# An antibody Fv against a DUF7660 family protein

The binder covered a patch made up of the target's N-terminal tail, the neighbouring helical surface and a short loop beyond it. The target was a DUF7660 family protein from Pseudomonadota, possibly a single domain of it.

Target sequence: MNKVNFEESIKHIESRDDFVGFVRALKNDLLLDPESWENPTLEEFLEALSSWTEDMDGYYKNNNLPMPTDIPWSRFAEILLASKYYE

Starting heavy and light chains: VH: QVQLQHSGGGLEQPGGSLRISCAASGFSRSGSLFSWVRQAPGKGLQWVSTINGGDVSTHYADSVRGRFTVSRDTSKNMVYLQMNSLRVEDTALYYCVKQTTDGDFWGQGTLVTVSS VL: DIQMTQSPATLSVSPGETVTLSCRASQSIFLLNAWYRHKAGQAPMILVSGGSNLASGAPARFSGSGYGTEFTLTITSLQSEDFAVYYCLQYYSDPDTFGQGTKVEVK

The predicted pose of the binder on its target:
């Protein structure tokens, strides 16, 4: 069960089934390479999820991107991927 | 260097049991996902089972579920496949496979023959 | 179980040619596809995963493409070691399943 380029894969997410596939790949990444995760425990991951979601406005401002007004499956995937790394 | 060493294998009768094993060495990362893949004579590859790292999650192909049990001994870096209620169609070359962030690594395989 | 159907079953080609192998999934598997080369007498070798990611150690002449249900492997400038059987795999849903294989043989 092999490496996925997560940032690139988010561009393909359009459906619920795509999101399910993404989450399965993310789970396998934790199993294969826990050392690459800044937030490998459930407590750490949930803290990062809440903190990133609170702070994400800065990301859109800093990149001159419009503020999101919806949560498509791809946005949900972005938040989960950020939660792997965000401190 | 990364190595997967097979042991076990051989000839059994239908209804019999056999345990095959795989020793992993040379891996530098703590993640661990092991699979067994088999190839019957003249056939393609078939995924048989997977055992996930730190928990005890196991997964099986429908054709072996209830008859085969995958397990591991982390202190010895060993993965086992206990094959019970063997059938002629279980005759195959069995590979162990370790998934890592650097790629997947395959052993050379061990032959299991089930015949009367 | 998700079925993976490969085509063609056999391909007869000369060294140096470019070929494309196909794989169809019985339902969407997102990008969770891999390709393997299996030479007789050797363990299978992963070539591509995640739809298009070239595996570490795989030759650059291999490239993968696809999304959802349709996946391809392209081999440019076939080498002698490329005459082998190729398998696609899905790892979207348990159990993981291989296609039946495509044999690439010398003309």
């Amino acid at each position: 069960m092999n490496k996925v380029n997560f940032e690139e894969s988010i561009k393909h997410i359009e459906s619920r089934d795509d999101f399910v596939g993404f989450v399965r790949a993310l789970k396998n990444d934790l199993l294969l390479d826990p050392e690459s995760w800044e937030n490998p425990t459930l407590e750490e991951f949930l803290e990062a999820l809440s903190s990133w979601t609170e702070d994400m406005d800065g990301y859109y401002k800093n990149n001159n991107l419009p503020m999101p007004t919806d949560i498509p499956w791809s946005r949900f995937a972005e938040i989960l991927l950020a939660s792997k790394y965000y401190e | 260097q990364v190595q997967l060493q097979h042991s076990g294998g051989g000839l059994e009768q239908p209804g019999g049991s056999l345990r095959i094993s795989c020793a992993a060495s040379g891996f530098s990362r703590s993640g661990s996902l092991f699979s067994w893949v088999r190839q019957a004579p003249g056939k393609g590859l078939q995924w048989v089972s997977t055992i996930n790292g730190g928990d005890v999650s196991t997964h099986y192909a429908d054709s072996v579920r209830g008859r085969f049990t995958v397990s591991r001994d982390t202190s010895k870096n060993m993965v086992y496949l206990q094959m019970n209620s063997l059938r002629v169609e279980d005759t195959a070359l069995y590979y162990c496979v370790k998934q890592t962030t650097d790629g997947d690594f395959w052993g050379q395989g061990t032959l299991v023959t089930v015949s009367s | 179980d998700i079925q993976m159907t490969q085509s063609p079953a056999t391909l007869s080609v000369s060294p140096g040619e470019t070929v494309t192998l196909s794989c169809r999934a019985s339902q969407s598997i997102f990008l969770l596809n891999a390709w393997y080369r299996h030479k007789a007498g050797q363990a299978p070798m992963i070539l591509v995963s995640g739809g298009s990611n070239l595996a570490s150690g795989a030759p650059a002449r291999f490239s993968g493409s696809g999304y959802g249900t349709e996946f391809t492997l392209t081999i440019t400038s076939l080498q002698s070691e490329d005459f082998a059987v190729y398998y696609c795999l899905q790892y979207y849903s348990d159990p993981d399943t291989f296609g039946q294989g495509t044999k690439v043989e010398v003309k």

Residues are numbered sequentially along each chain, not by an antibody scheme. All structures and changes in binding described here came from computation, not experiment.

## The edges of the patch

The first step, heavy-chain R29→F + S30→G + L33→V, was predicted to be harmless, though no improvement, and was not kept. Heavy-chain R29 had formed a salt bridge with target D33, whereas phenylalanine found no lasting partner. The smaller heavy-chain V33 still lay against target L32. The salt bridge seemed dispensable, unless the other mutations offset its loss.

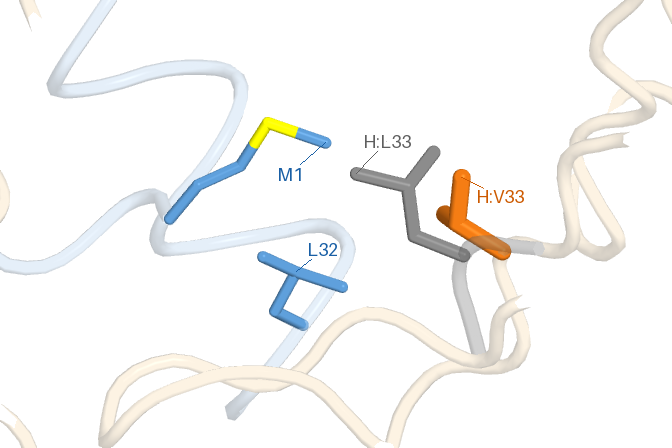
Heavy-chain L33→V is shown near target M1 and L32, with the old side chain gray, the new one orange and target residues blue. Here and below, any dashes link polar atoms that lie close in one sampled model; the text counts only contacts that most of the models share.

Light-chain L32→I + N53→F was predicted to be harmful. The phenylalanine in CDR-L2 lay against target K3, V4 and N5, which asparagine had only grazed. In CDR-L1, however, isoleucine gave up the leucine's close fit with target G21, and light-chain L31 lost target H12. Added contact with the tail apparently did not make up for a looser hold on the helices.

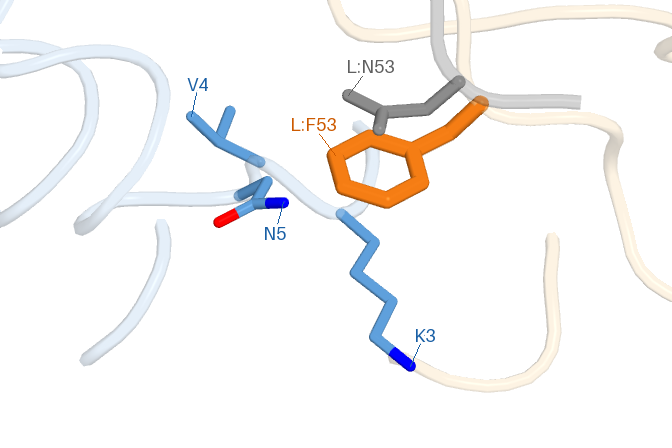
Light-chain N53→F is shown with target K3, V4 and N5.

Heavy-chain V56→G + T101→A, together with light-chain N53→V, was predicted to be helpful and became the best design so far. Heavy-chain position 56 had no lasting target contact before or after, and light-chain V53 only brushed the tail. In CDR-H3, A101 kept the threonine's contact with target D33 but not with target L32, while heavy-chain L33 shifted from target L32 to L31. These small shifts did not explain the gain or single out a mutation.

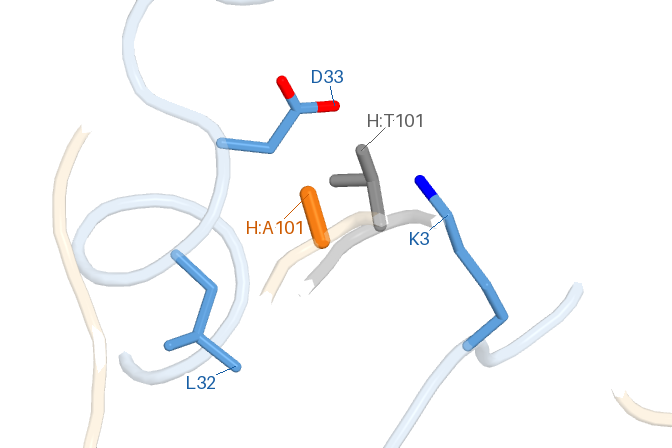
Heavy-chain T101→A is shown with target K3, L32 and D33.

## The light chain and the helical face

For light-chain L31→K + L32→D, the prediction was severely harmful, and the complex could no longer be modelled reliably. Light-chain L31 had rested against target S9 and H12, and its neighbour against target G21. Glycine has no side chain, leaving a flat spot that suits a nonpolar partner. Charges here might have been costly to shield from water, although either mutation could have been responsible.

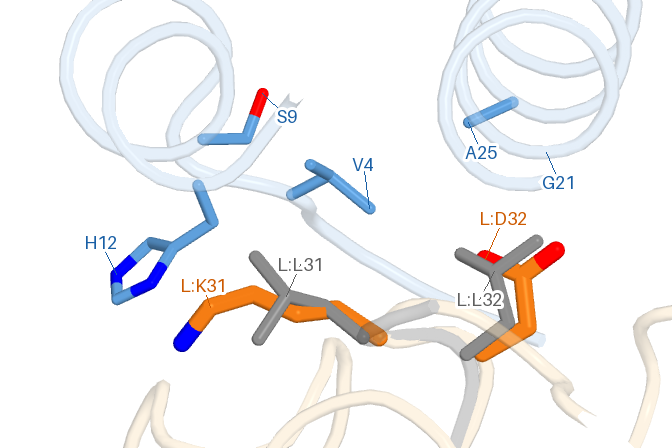
Light-chain L31→K + L32→D is laid onto the earlier design's pose, with target V4, S9, H12, G21 and A25.

Light-chain S93→E, in CDR-L3, came out as harmless in the prediction but brought no gain, so serine stayed. Glutamate might have been expected to pair with nearby target R24. Like serine, it only grazed the arginine: proximity to an opposite charge did not guarantee a salt bridge.

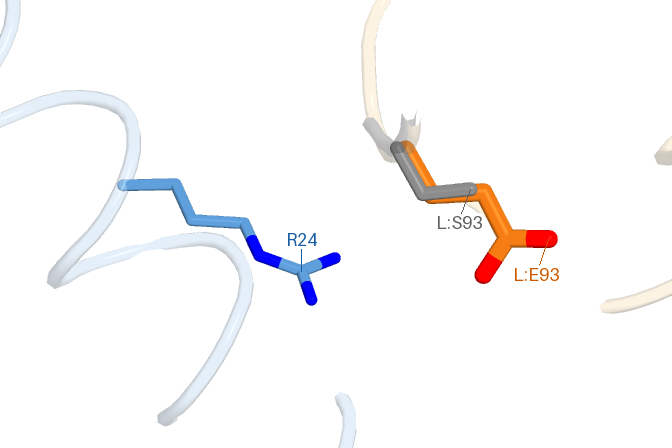
Light-chain S93→E is shown beside target R24.

The next step, light-chain F30→N + V53→D, was predicted to be very harmful. The F30 ring had nestled among target S9, H12, I13, D18, G21 and F22, and the small, polar asparagine hardly engaged that site. Light-chain L32 also lost target G21, and light-chain Y92 lost its backbone hydrogen bond to target R24. The new aspartate bonded to the backbone of target N5, but this probably counted for little against the loss of an aromatic anchor.

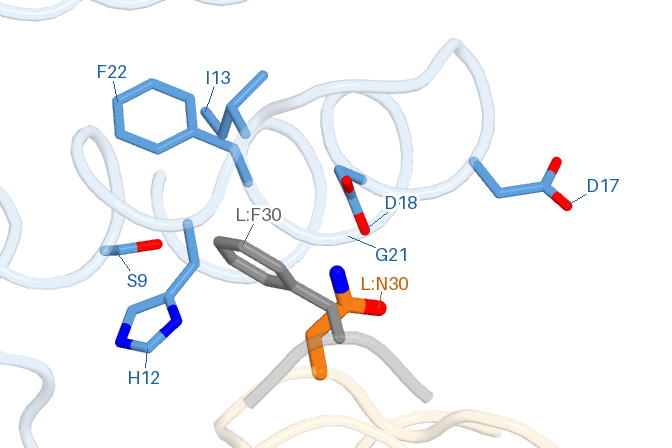
Light-chain F30→N is shown with target S9, H12, I13, D17, D18, G21 and F22.

## CDR-H3 and the target's tail

Heavy-chain G103→I was predicted to be helpful and was carried forward. Glycine had made no lasting contact, and isoleucine itself only brushed target M1. The gains lay with its heavy-chain neighbours: A101 reached target L32, D102 formed a salt bridge with target K3, and D104 hydrogen-bonded to the backbone of target M1. Replacing a flexible glycine with a branched residue may have steadied the loop in a shape that suited the tail.

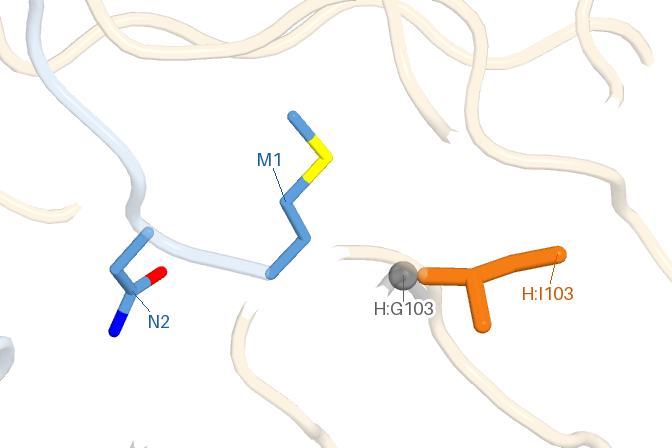
Heavy-chain G103→I is shown with target M1 and N2.

Combining heavy-chain S32→R + D55→E with light-chain S49→T was predicted to be strongly harmful. The arginine gained contact with target L31, while the glutamate lost a faint one with target K27. In the light-chain framework, threonine kept the hydrogen bond to the backbone of target K3 but lost target N2. Target M1 also lost its contacts with heavy-chain D104 and light-chain V53 and A55, though it gained heavy-chain Q99. The extra methyl group may have unsettled the tail, but it was not tested alone.

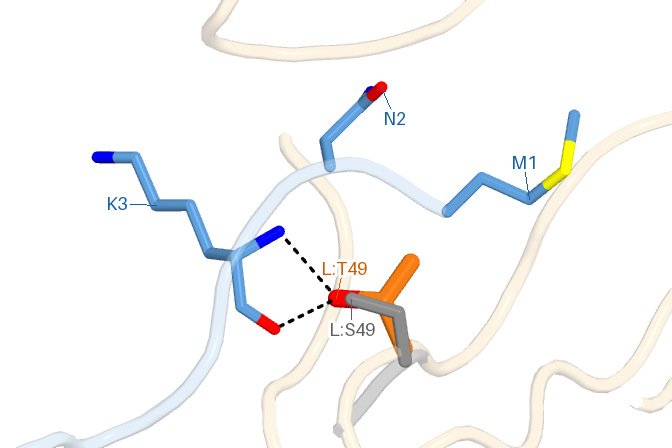
Light-chain S49→T is shown with target M1, N2 and K3.

Heavy-chain A101→P + light-chain S93→T was also harmful by prediction, though less so. Proline met target L32 and D33 as alanine had, and threonine remained at the fringe of target R24. Only the contact between heavy-chain L33 and target L31 disappeared. Proline may have constrained CDR-H3 awkwardly, but the contacts offered little explanation.

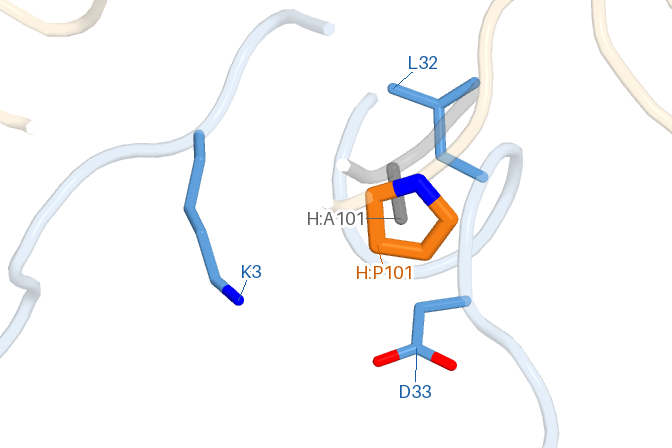
Heavy-chain A101→P is shown with target K3, L32 and D33.

## CDR-L1 and its surroundings

Light-chain L31→V + D94→N was predicted to be helpful, giving a new best design so far. Valine preserved the leucine's contact with target S9, and neither residue at position 94 held on to the target. Elsewhere, light-chain Y91 gained a hydrogen bond to the backbone of target N2. A more compact side chain or the removal of a negative charge could have helped, and the two were not separated.

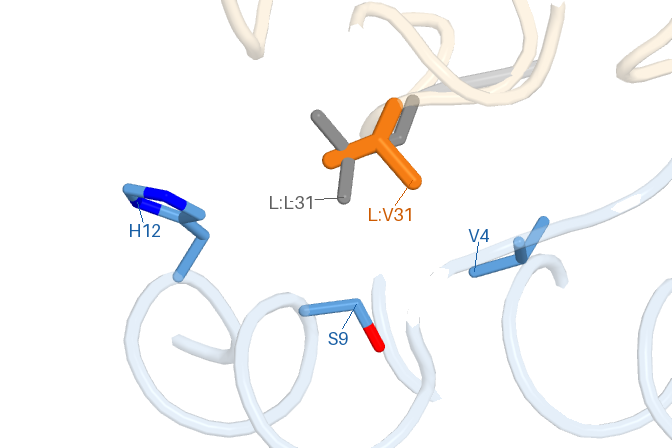
Light-chain L31→V is shown with target V4, S9 and H12.

On its own, light-chain L32→I was predicted to be harmful. As before, leucine's close contact with target G21 gave way to glancing ones with V4, G21 and A25. The backbone hydrogen bond between heavy-chain G31 and target L31 was lost too. The two residues are equally large and similarly nonpolar, so shape was the likely cause: isoleucine branches closer to the backbone. This mutation may also have accounted for the earlier setback when it accompanied N53→F.

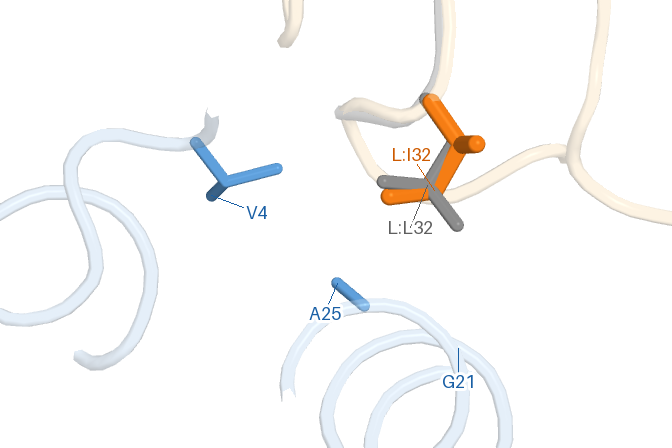
Light-chain L32→I is shown with target V4, G21 and A25.

The prediction for light-chain F30→V + L54→Y was harmful as well. Valine kept target D18 and G21 but no longer reached S9, H12, I13 or F22, while position 54 still only skimmed target M1. Light-chain Y91 and Y92 lost hydrogen bonds to the backbones of target N2 and D17, despite gains elsewhere, including a bond from light-chain Y67 to target D18. Taken with the asparagine variant, this suggested that position 30 needed bulk as well as nonpolar character.

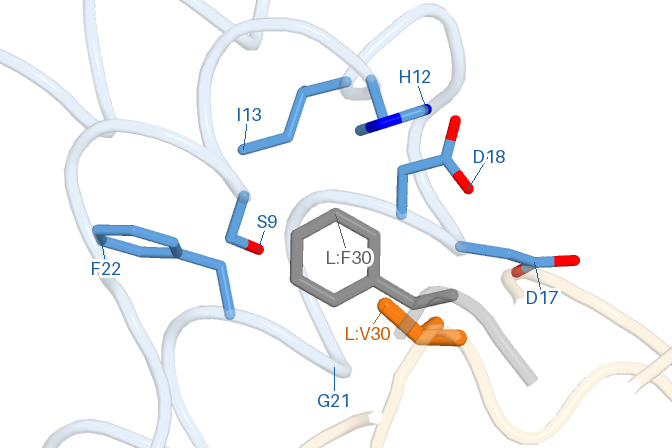
Light-chain F30→V is shown with target S9, H12, I13, D17, D18, G21 and F22.

Heavy-chain S30→G + N52→Y with light-chain L32→D was predicted to be extremely harmful, leaving no dependable model of the complex. Both heavy-chain residues had been at the margin, near target L31, and S30→G had appeared in a harmless combination. Light-chain L32→D was common to both steps that gave no reliable model, making a carboxylate against target G21 the likeliest cause.

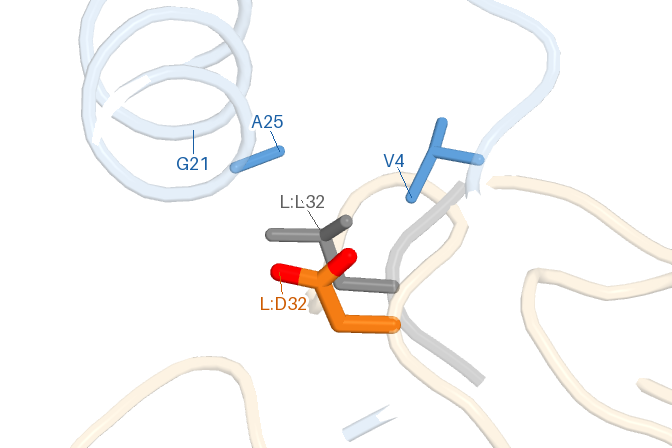
Light-chain L32→D is shown with target V4, G21 and A25.

## The heavy-chain loops and the N-terminus

Heavy-chain S32→G + I103→G was predicted to be harmful. Position 32 still only brushed target L31 and L32, but heavy-chain G31 lost its backbone bond to target L31. With glycine back at 103, heavy-chain A101 lost target L32 and D102 lost its salt bridge with target K3. Both contacts had arrived with isoleucine, supporting the idea that it organized the loop, although the other glycine may have contributed.

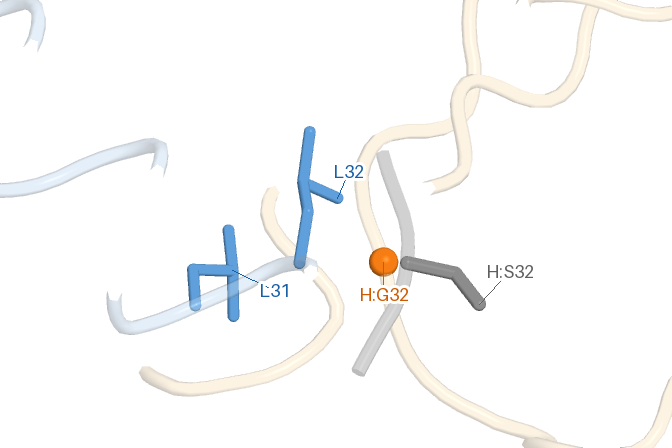
Heavy-chain S32→G is shown with target L31 and L32.

Next came heavy-chain S30→F with light-chain S49→I + Y91→T, predicted to be harmful. The phenylalanine found no lasting partner. Isoleucine lay along target M1, N2 and K3 but, lacking a hydroxyl, lost serine's hydrogen bond to the K3 backbone. Threonine hydrogen-bonded to target N2 without the tyrosine's close packing. Heavy-chain Q99, D102 and D104 also lost their polar links to the tail, suggesting that the two chains gripped it through an interdependent network.

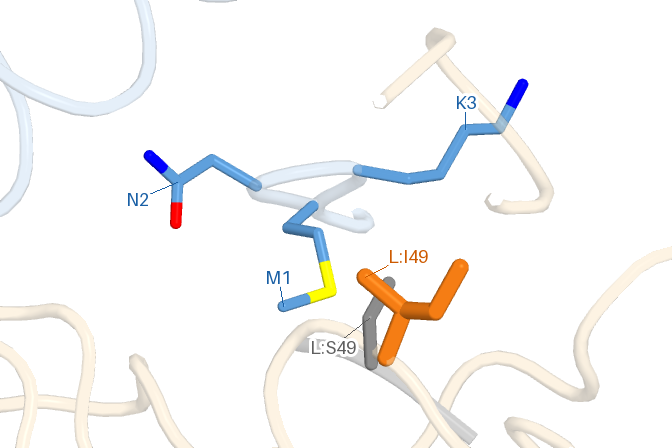
Light-chain S49→I is shown with target M1, N2 and K3.

Heavy-chain D104→Y alone was predicted to be highly harmful. Tyrosine still touched target M1 but lost the aspartate's hydrogen bond to its backbone. The heavy chain also lost the links from Q99 to target N2, A101 to target L32 and G31 to target L31. A short carboxylate suits the normally positive amino group at the start of a chain, whereas a bulky ring probably could not replace it and disturbed the nearby loops.

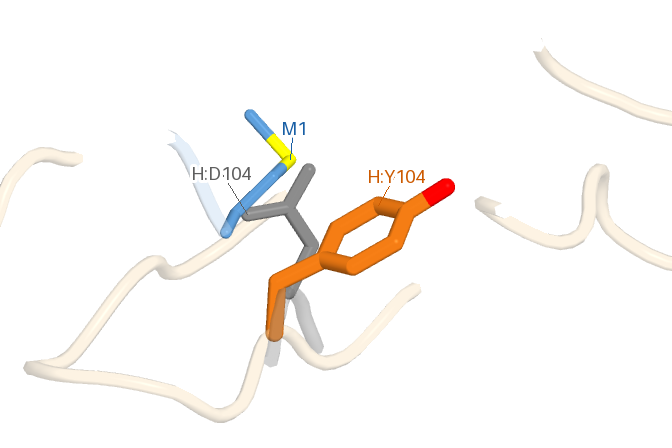
Heavy-chain D104→Y is shown beside target M1.

## What this target wants from a binder

The best design overall carried heavy-chain V56→G + T101→A + G103→I and light-chain L31→V + N53→V + D94→N. It was predicted to bind far better than the start, with a confidently modelled interface.

Final sequences: VH: QVQLQHSGGGLEQPGGSLRISCAASGFSRSGSLFSWVRQAPGKGLQWVSTINGGDGSTHYADSVRGRFTVSRDTSKNMVYLQMNSLRVEDTALYYCVKQTADIDFWGQGTLVTVSS VL: DIQMTQSPATLSVSPGETVTLSCRASQSIFVLNAWYRHKAGQAPMILVSGGSVLASGAPARFSGSGYGTEFTLTITSLQSEDFAVYYCLQYYSNPDTFGQGTKVEVK

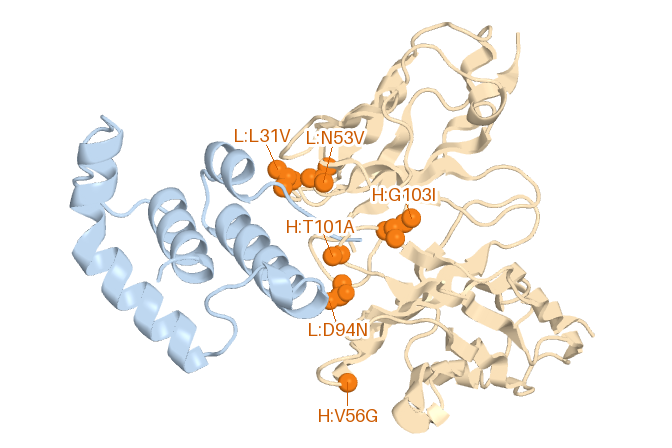
The final complex is shown with the target pale blue, the binder pale orange and side chains that differ from the start as orange spheres.

On the helical face, the predictions favored nonpolar side chains of the right shape. These were a large aromatic ring at light-chain 30, reaching from target S9 to F22, and leucine at light-chain 32 against target G21. Valine sufficed at light-chain 31, and light-chain Y92, never varied, added hydrogen bonds to target D17 and R24.

Along the tail, they favored a polar network: heavy-chain D104 at target M1, heavy-chain Q99 and light-chain Y91 at target N2, and heavy-chain D102 and the small hydroxyl of light-chain S49 at target K3. Light-chain V53 lay alongside, and isoleucine at heavy-chain 103 appeared to support the arrangement indirectly. Heavy-chain G31, L33 and A101 covered target L31 to D33.

The clearest predicted liabilities were tyrosine at heavy-chain 104, isoleucine at light-chain 32 and glycine at heavy-chain 103. Evidence from combined mutations also argued against aspartate at light-chain 32, smaller residues at light-chain 30 and branched ones at light-chain 49.